Researcher: Which surface of the cation tolerance protein CutA, from candidate-phyla bacteria, does this antibody Fv cover?
Target: MTDLLLCYITCESVEQAKKIGKHLMNLRLCACVNIYPEMYPMFFWPPKAGKIDEGKEVVLIAKTIESKYKALEAEVFKVHTYDTPCIIAIPTAHVSQPYYDWLVGELEEVISG
Starting design: VH: QVQLQESGPGLVKPSETLSVTCTVSGGSISDEDKSWGWIRQPPGKGLEWIGSIFGGASTEYNPSLKSRVTISVDTSKNQFSLKLSSVTAADTAVYYCARTDLKKTGSGAYGSRGYFPHWGQGTLVTVSS VL: DIQMTQSPSTLSASVGDSVTITCRASQSIYNLLAWYQQKPGKAPKLLIYKASILQSGVPSRFSGSGSGTEFTLTISSLQPDDFATYYCQQSAILSLTFGQGTKLEIK

Backbone model:
């Protein structure tokens, strides 16, 4: 198990995903993001009524490390338009060493205001 | 735009059932994207959430009141009502109905929403023998 | 249940003052906090949601801050219309809960 996390975040649009991704990267809370512009969720709506509904959303994957996760989560809550955003950290079993070293190196760069 | 108006009995005797009705105009009580709540305030005291109806269908109640509370909908009159059984003097309060919007998300996440931008005027119900 | 504790319970101030009211949650509510103003005989009026976002039509002298468990409402340059009772309210989990209120009185 590595300390590299894939943070799975759902968004209402590509524009929102880019905004959130850039915000997190500017704060050095993640080193890169991947944006998947089309995802078709199925879910129960209205709350507790039990009907299956569907829609269209965007998936944002933010790559970070364990020590950054809580700060990343807090910043997503700040900038996301959802009150209860989907944020799931997926642990990784392996990562190639050159990629890991690059990722950690980018996260250690200090940004002074 | 949306208007909420409470109507209630004014006076209820101890051990009886308190009933308050909220009439909605400028919107539909069965809108799946709305939550409708009851909040009360004893004279000179703070606010207490009683319960809410989500999307005109499912209900959630404050656990401290859950055994005595029923919230119901009458779609033909565009109203929702609160019934509180076995009342005591502690149930004397101004009763407010309120509305908030639910943010529909496809991630399956939802929550009791949250903050209430729309309130009725309130109706005082006194529990006294 | 999440307990919300406001301080102070009563605050005296003069027109033109700046005041700060605090609200503490018994556990993290992220930024899912609202502030309300209530005048005698009236329903509460939403001022701020998500800790810091002003509701439409609310004067900019009202501001909110905080996240996690500690939150503040600041009113700069108090006006006569601002003397009222203020409540915080969390919306992070389903038993919605309010603070006990802070009464802002004219000195």

Modeller: Mainly two loops, around Trp45 and Asp83, plus neighbouring strands and a helix bearing Phe77. All structures and binding outcomes here are computed, not measured. Numbering is sequential along each chain; binder residues are marked VH or VL, and the rest are the target's.

Researcher: Does VH Glu32Asp/Ser112Tyr raise binding?

Modeller: It doesn't; predicted binding is flat, so the parent sequence stays. In CDR-H1, VH Asp32 gives up the Lys51 salt bridge and hydrogen-bonds to Trp45 in place of VH Asp33. Neither side chain at VH 112 settles against the target.

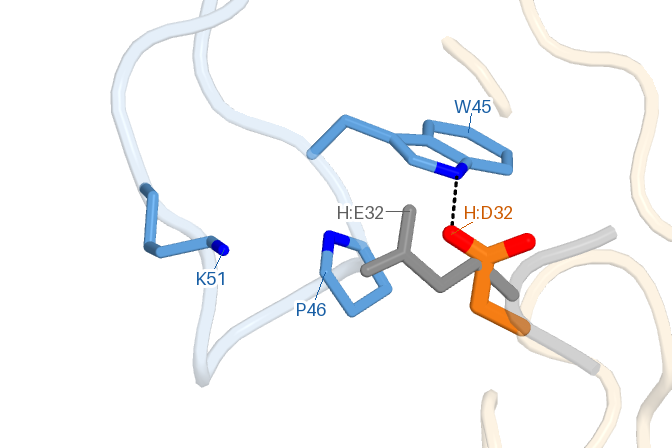
VH Glu32Asp beside Trp45, Pro46 and Lys51, with the old side chain gray, the new orange and target residues blue. Dashes in these pictures mark polar contacts in a single prediction; a bond that most other predictions lack is treated as absent in the text.

Researcher: Does VH Asp33Glu with VL Tyr30Asp/Leu32Ile gain or lose affinity?

Modeller: It loses a great deal of predicted affinity and is dropped. The complex is too uncertain to read new contacts from. Replacing the VL Tyr30 ring, which lay against Phe77 and Glu73, with an acid may contribute.

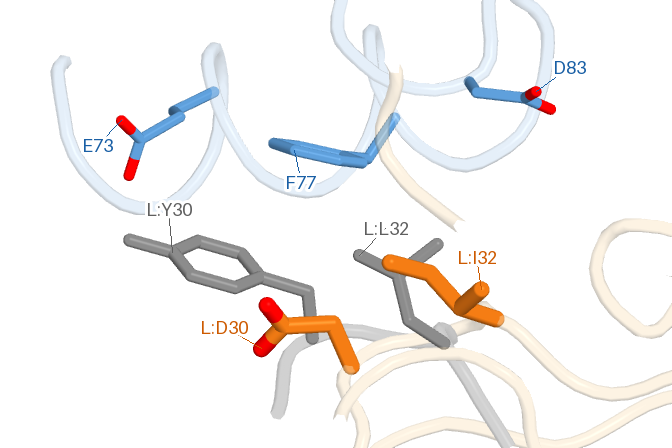
VL Tyr30Asp/Leu32Ile with Glu73, Phe77 and Asp83.

Researcher: Would you keep VH Ser58Ala/Glu60Asp/Gly108Ser?

Modeller: Predicted binding hardly shifts, so the parent sequence stands. In CDR-H2, VH Ala58 cannot hydrogen-bond to the Pro47 backbone as serine did, but VH Asp60 preserves the Lys48 salt bridge. VH Ser108 finds no lasting partner.

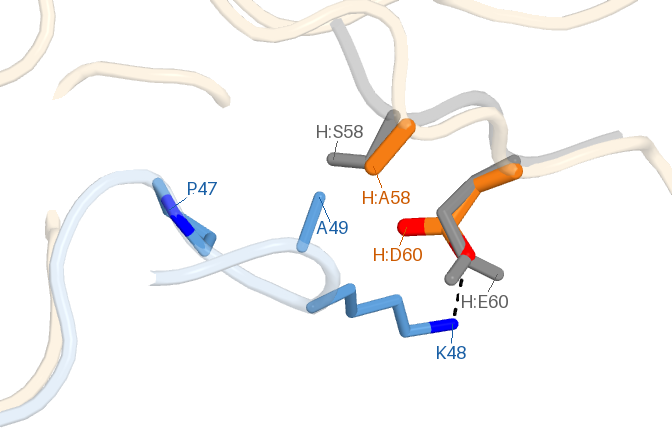
VH Ser58Ala/Glu60Asp with Pro47, Lys48 and Ala49.

Researcher: Does VH Thr105Glu/Gly108Ser leave binding intact?

Modeller: Yes, and the prediction improves, making this the parent sequence. In CDR-H3, threonine only rested on Tyr82; VH Glu105 also hydrogen-bonds to the backbone of Asp83 and Thr84, despite the like charge nearby. Where glycine grazed Phe43, VH Ser108 bonds to Thr10 and the Cys86 backbone and nestles against Tyr82 and Pro85. That serine was idle in the previous step, so the two may cooperate.

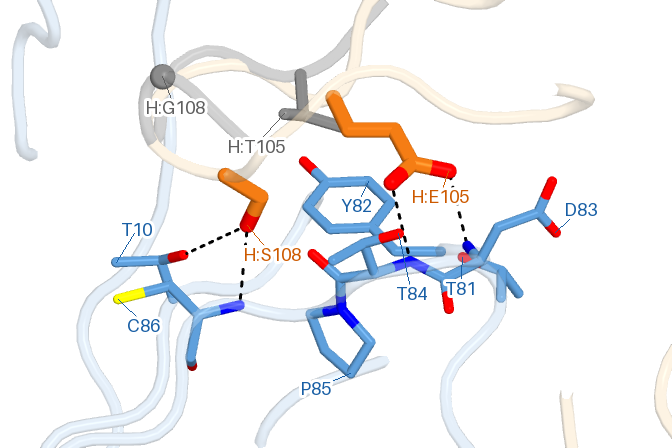
VH Thr105Glu/Gly108Ser with Thr10 and the Thr81 to Cys86 stretch.

Researcher: Is binding diminished with VH Glu105Ser/Ser108Gly/Tyr115Asn?

Modeller: Yes, in the prediction, and the variant is discarded. The hydrogen bonds just gained at VH 105 and 108 vanish, as does one from VH Tyr115 to Asp83. Any of these losses could matter.

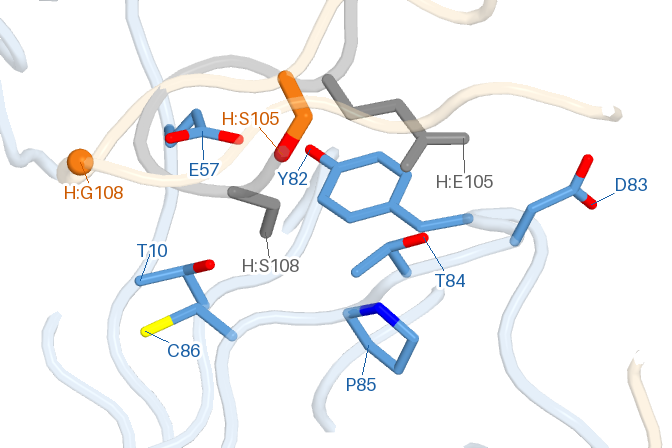
VH Glu105Ser/Ser108Gly with Thr10, Tyr82, Asp83, Thr84 and Cys86.

Researcher: Say whether VH Glu32Asp/Asp33Tyr raises binding.

Modeller: It does, as modelled, and both substitutions carry forward. VH 32 stays against Pro46, while VH Tyr33 lies on Trp45, which aspartate only brushed. An aromatic ring plausibly suits that indole better, though contacts also appear elsewhere, including VH Phe54 on Pro47.

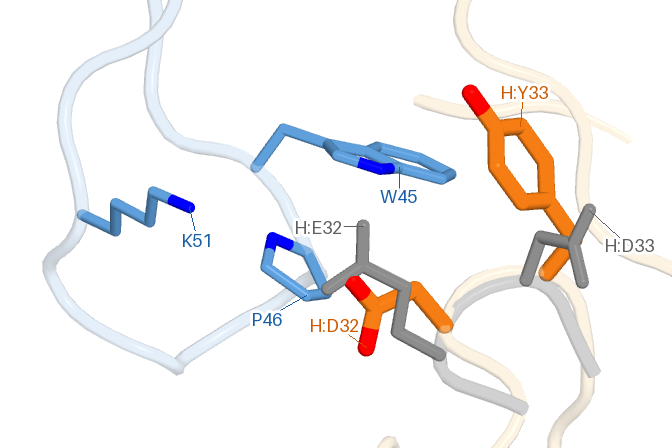
VH Glu32Asp/Asp33Tyr with Trp45, Pro46 and Lys51.

Researcher: How does affinity move with VH Glu60Asp/Glu105Thr?

Modeller: Computed affinity falls, so the parent sequence remains. VH Asp60 still pairs with Lys48, but VH Thr105 retains only the Tyr82 contact. Threonine is probably too short to reach the backbone of Asp83 and Thr84.

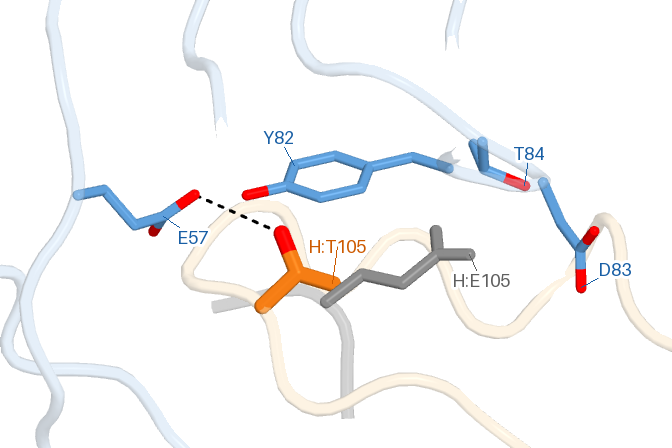
VH Glu105Thr with Tyr82, Asp83 and Thr84.

Researcher: Keep or drop VH Glu105Ser/Ser107Asp?

Modeller: Drop it; predicted binding suffers. VH Ser105 also misses those backbone bonds. VH Asp107 keeps serine's bond to Thr10 and touches Tyr82 and Cys86, but loses its bonds to Glu57, an unwelcoming partner for another acid.

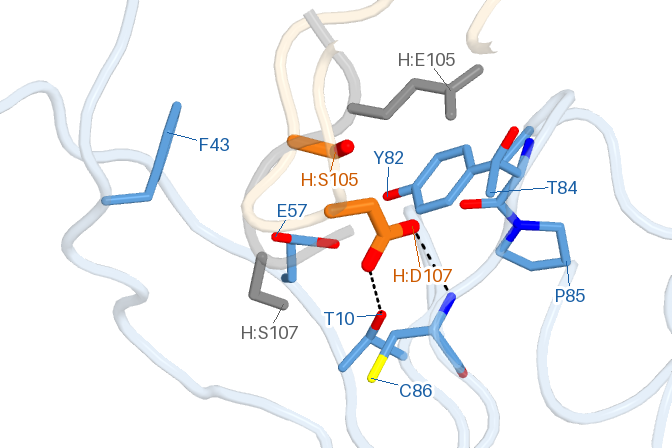
VH Glu105Ser/Ser107Asp with Thr10, Glu57, Tyr82 and Thr84.

Researcher: Does binding survive VH Glu105Thr/Ser112Arg intact?

Modeller: No, the model has it impaired, and neither substitution stays. The backbone bonds from VH 105 go again. VH Ser112 was hydrogen-bonding to Asp83, whereas arginine, despite its complementary charge, makes no stable contact.

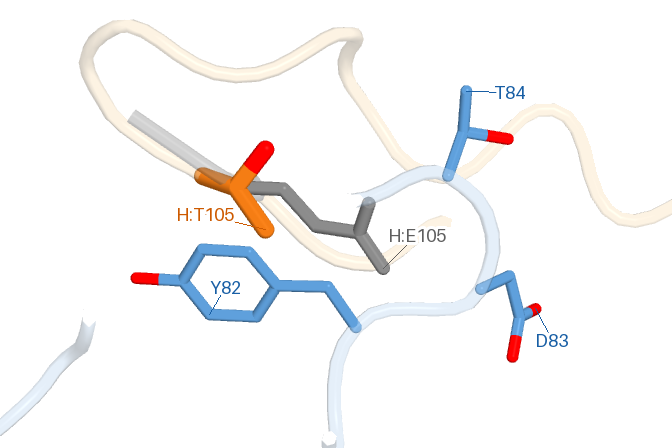
VH Glu105Thr with Tyr82, Asp83 and Thr84.

Researcher: Does VH Phe54Tyr/Ser58Ala/Glu60Asp diminish binding?

Modeller: No, predicted binding is enhanced, and this becomes the parent sequence. VH Tyr54 sits on Pro47 as phenylalanine did, VH Ala58 touches Lys48 without serine's backbone bond, and VH Asp60 holds the salt bridge. These contacts don't explain the gain. The last two substitutions appeared in an earlier neutral step, which hints at the tyrosine, but the background differed.

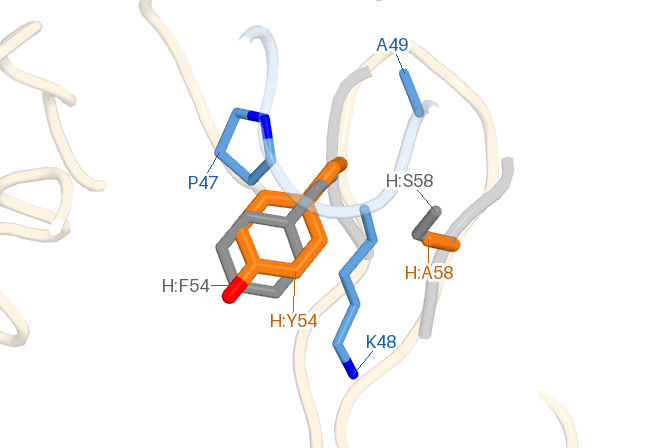
VH Phe54Tyr/Ser58Ala with Pro47, Lys48 and Ala49.

Researcher: Does VH Asp60Pro/Ser107Asp/Tyr110Leu raise binding?

Modeller: It doesn't; it lowers predicted binding and is set aside. Proline forfeits the Lys48 salt bridge. VH Asp107 bonds to Thr10 but puts a negative charge beside Glu57, and VH Leu110 touches only Pro47, where tyrosine also covered Trp45.

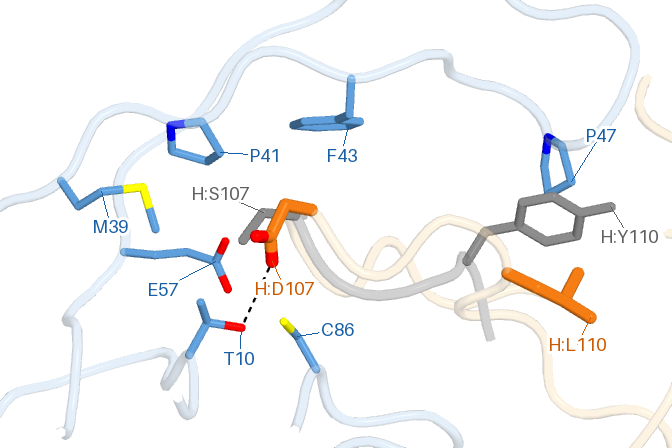
VH Ser107Asp/Tyr110Leu with Thr10, Pro47 and Glu57.

Researcher: Is affinity gained or lost with VH Ala109Val and VL Leu32Arg?

Modeller: The prediction is a loss, leaving the parent sequence unchanged. VH Val109 barely reaches Thr84, where alanine fitted closely. In CDR-L1, VL Arg32 trades leucine's contact with Asp83 for a hydrogen bond to Thr84, and VL Lys50 loses its backbone bonds to His80 and Tyr82. The larger side chains may disturb the fit.

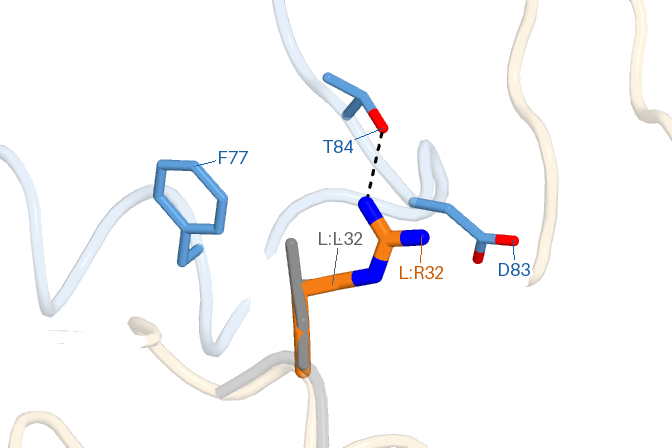
VL Leu32Arg with Phe77, Asp83 and Thr84.

Researcher: Would you keep VH Lys103Asn with VL Lys50Tyr?

Modeller: No; predicted binding suffers badly. VH Lys103 was bonding to the Thr81 backbone, and VL Lys50, in CDR-L2, to that of His80 and Tyr82. Both replacements bond to Asp83 instead. Lysine's long, positive side chain likely suits those carbonyls near an acid, though neither substitution is seen alone.

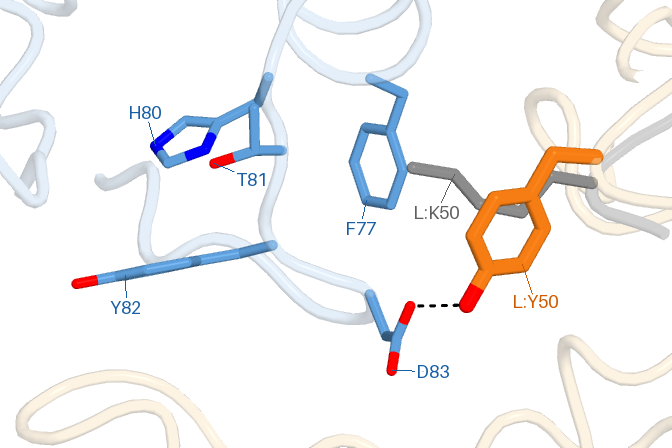
VL Lys50Tyr with His80, Thr81, Tyr82 and Asp83.

Researcher: Does VH Asp32Arg/Ala109His leave binding intact?

Modeller: No, modelled binding weakens, so it is dropped. VH Arg32 only skims Trp45 and Pro46, where aspartate sat against the proline. VH His109 loses Thr84, again suggesting little room there.

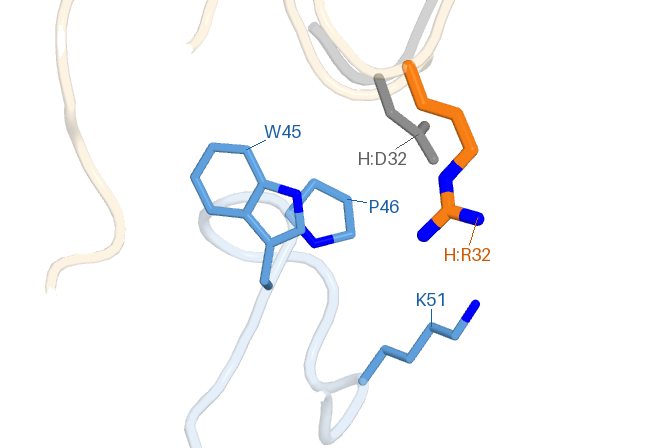
VH Asp32Arg with Trp45, Pro46 and Lys51.

Researcher: Which design is best overall?

Modeller: The one carrying VH Glu32Asp/Asp33Tyr/Phe54Tyr/Ser58Ala/Glu60Asp/Thr105Glu/Gly108Ser, with VL unchanged. It is predicted to bind far better than the start, with moderate confidence in the interface.
Final design: VH: QVQLQESGPGLVKPSETLSVTCTVSGGSISDDYKSWGWIRQPPGKGLEWIGSIYGGAATDYNPSLKSRVTISVDTSKNQFSLKLSSVTAADTAVYYCARTDLKKEGSSAYGSRGYFPHWGQGTLVTVSS VL: DIQMTQSPSTLSASVGDSVTITCRASQSIYNLLAWYQQKPGKAPKLLIYKASILQSGVPSRFSGSGSGTEFTLTISSLQPDDFATYYCQQSAILSLTFGQGTKLEIK

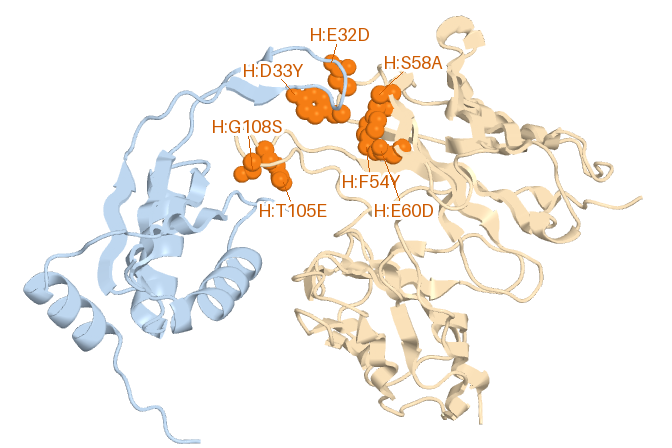
The final complex, target pale blue and binder pale orange, with side chains that differ from the start as orange spheres.

Researcher: What does this target want from a binder?

Modeller: The predictions favor gripping the His80 to Cys86 backbone with glutamate at VH 105, serine at VH 108 and lysines at VH 103 and VL 50. They favor tyrosines at VH 33, 54 and 110 over Trp45 and Pro47, another at VL 30 on Phe77, and an acid at VH 60 facing Lys48. Shortening VH 105, placing an acid at VH 107 near Glu57, enlarging VH Ala109 and replacing those lysines all accompany predicted losses. They are best avoided, though each came with other substitutions, so individual blame is inferred.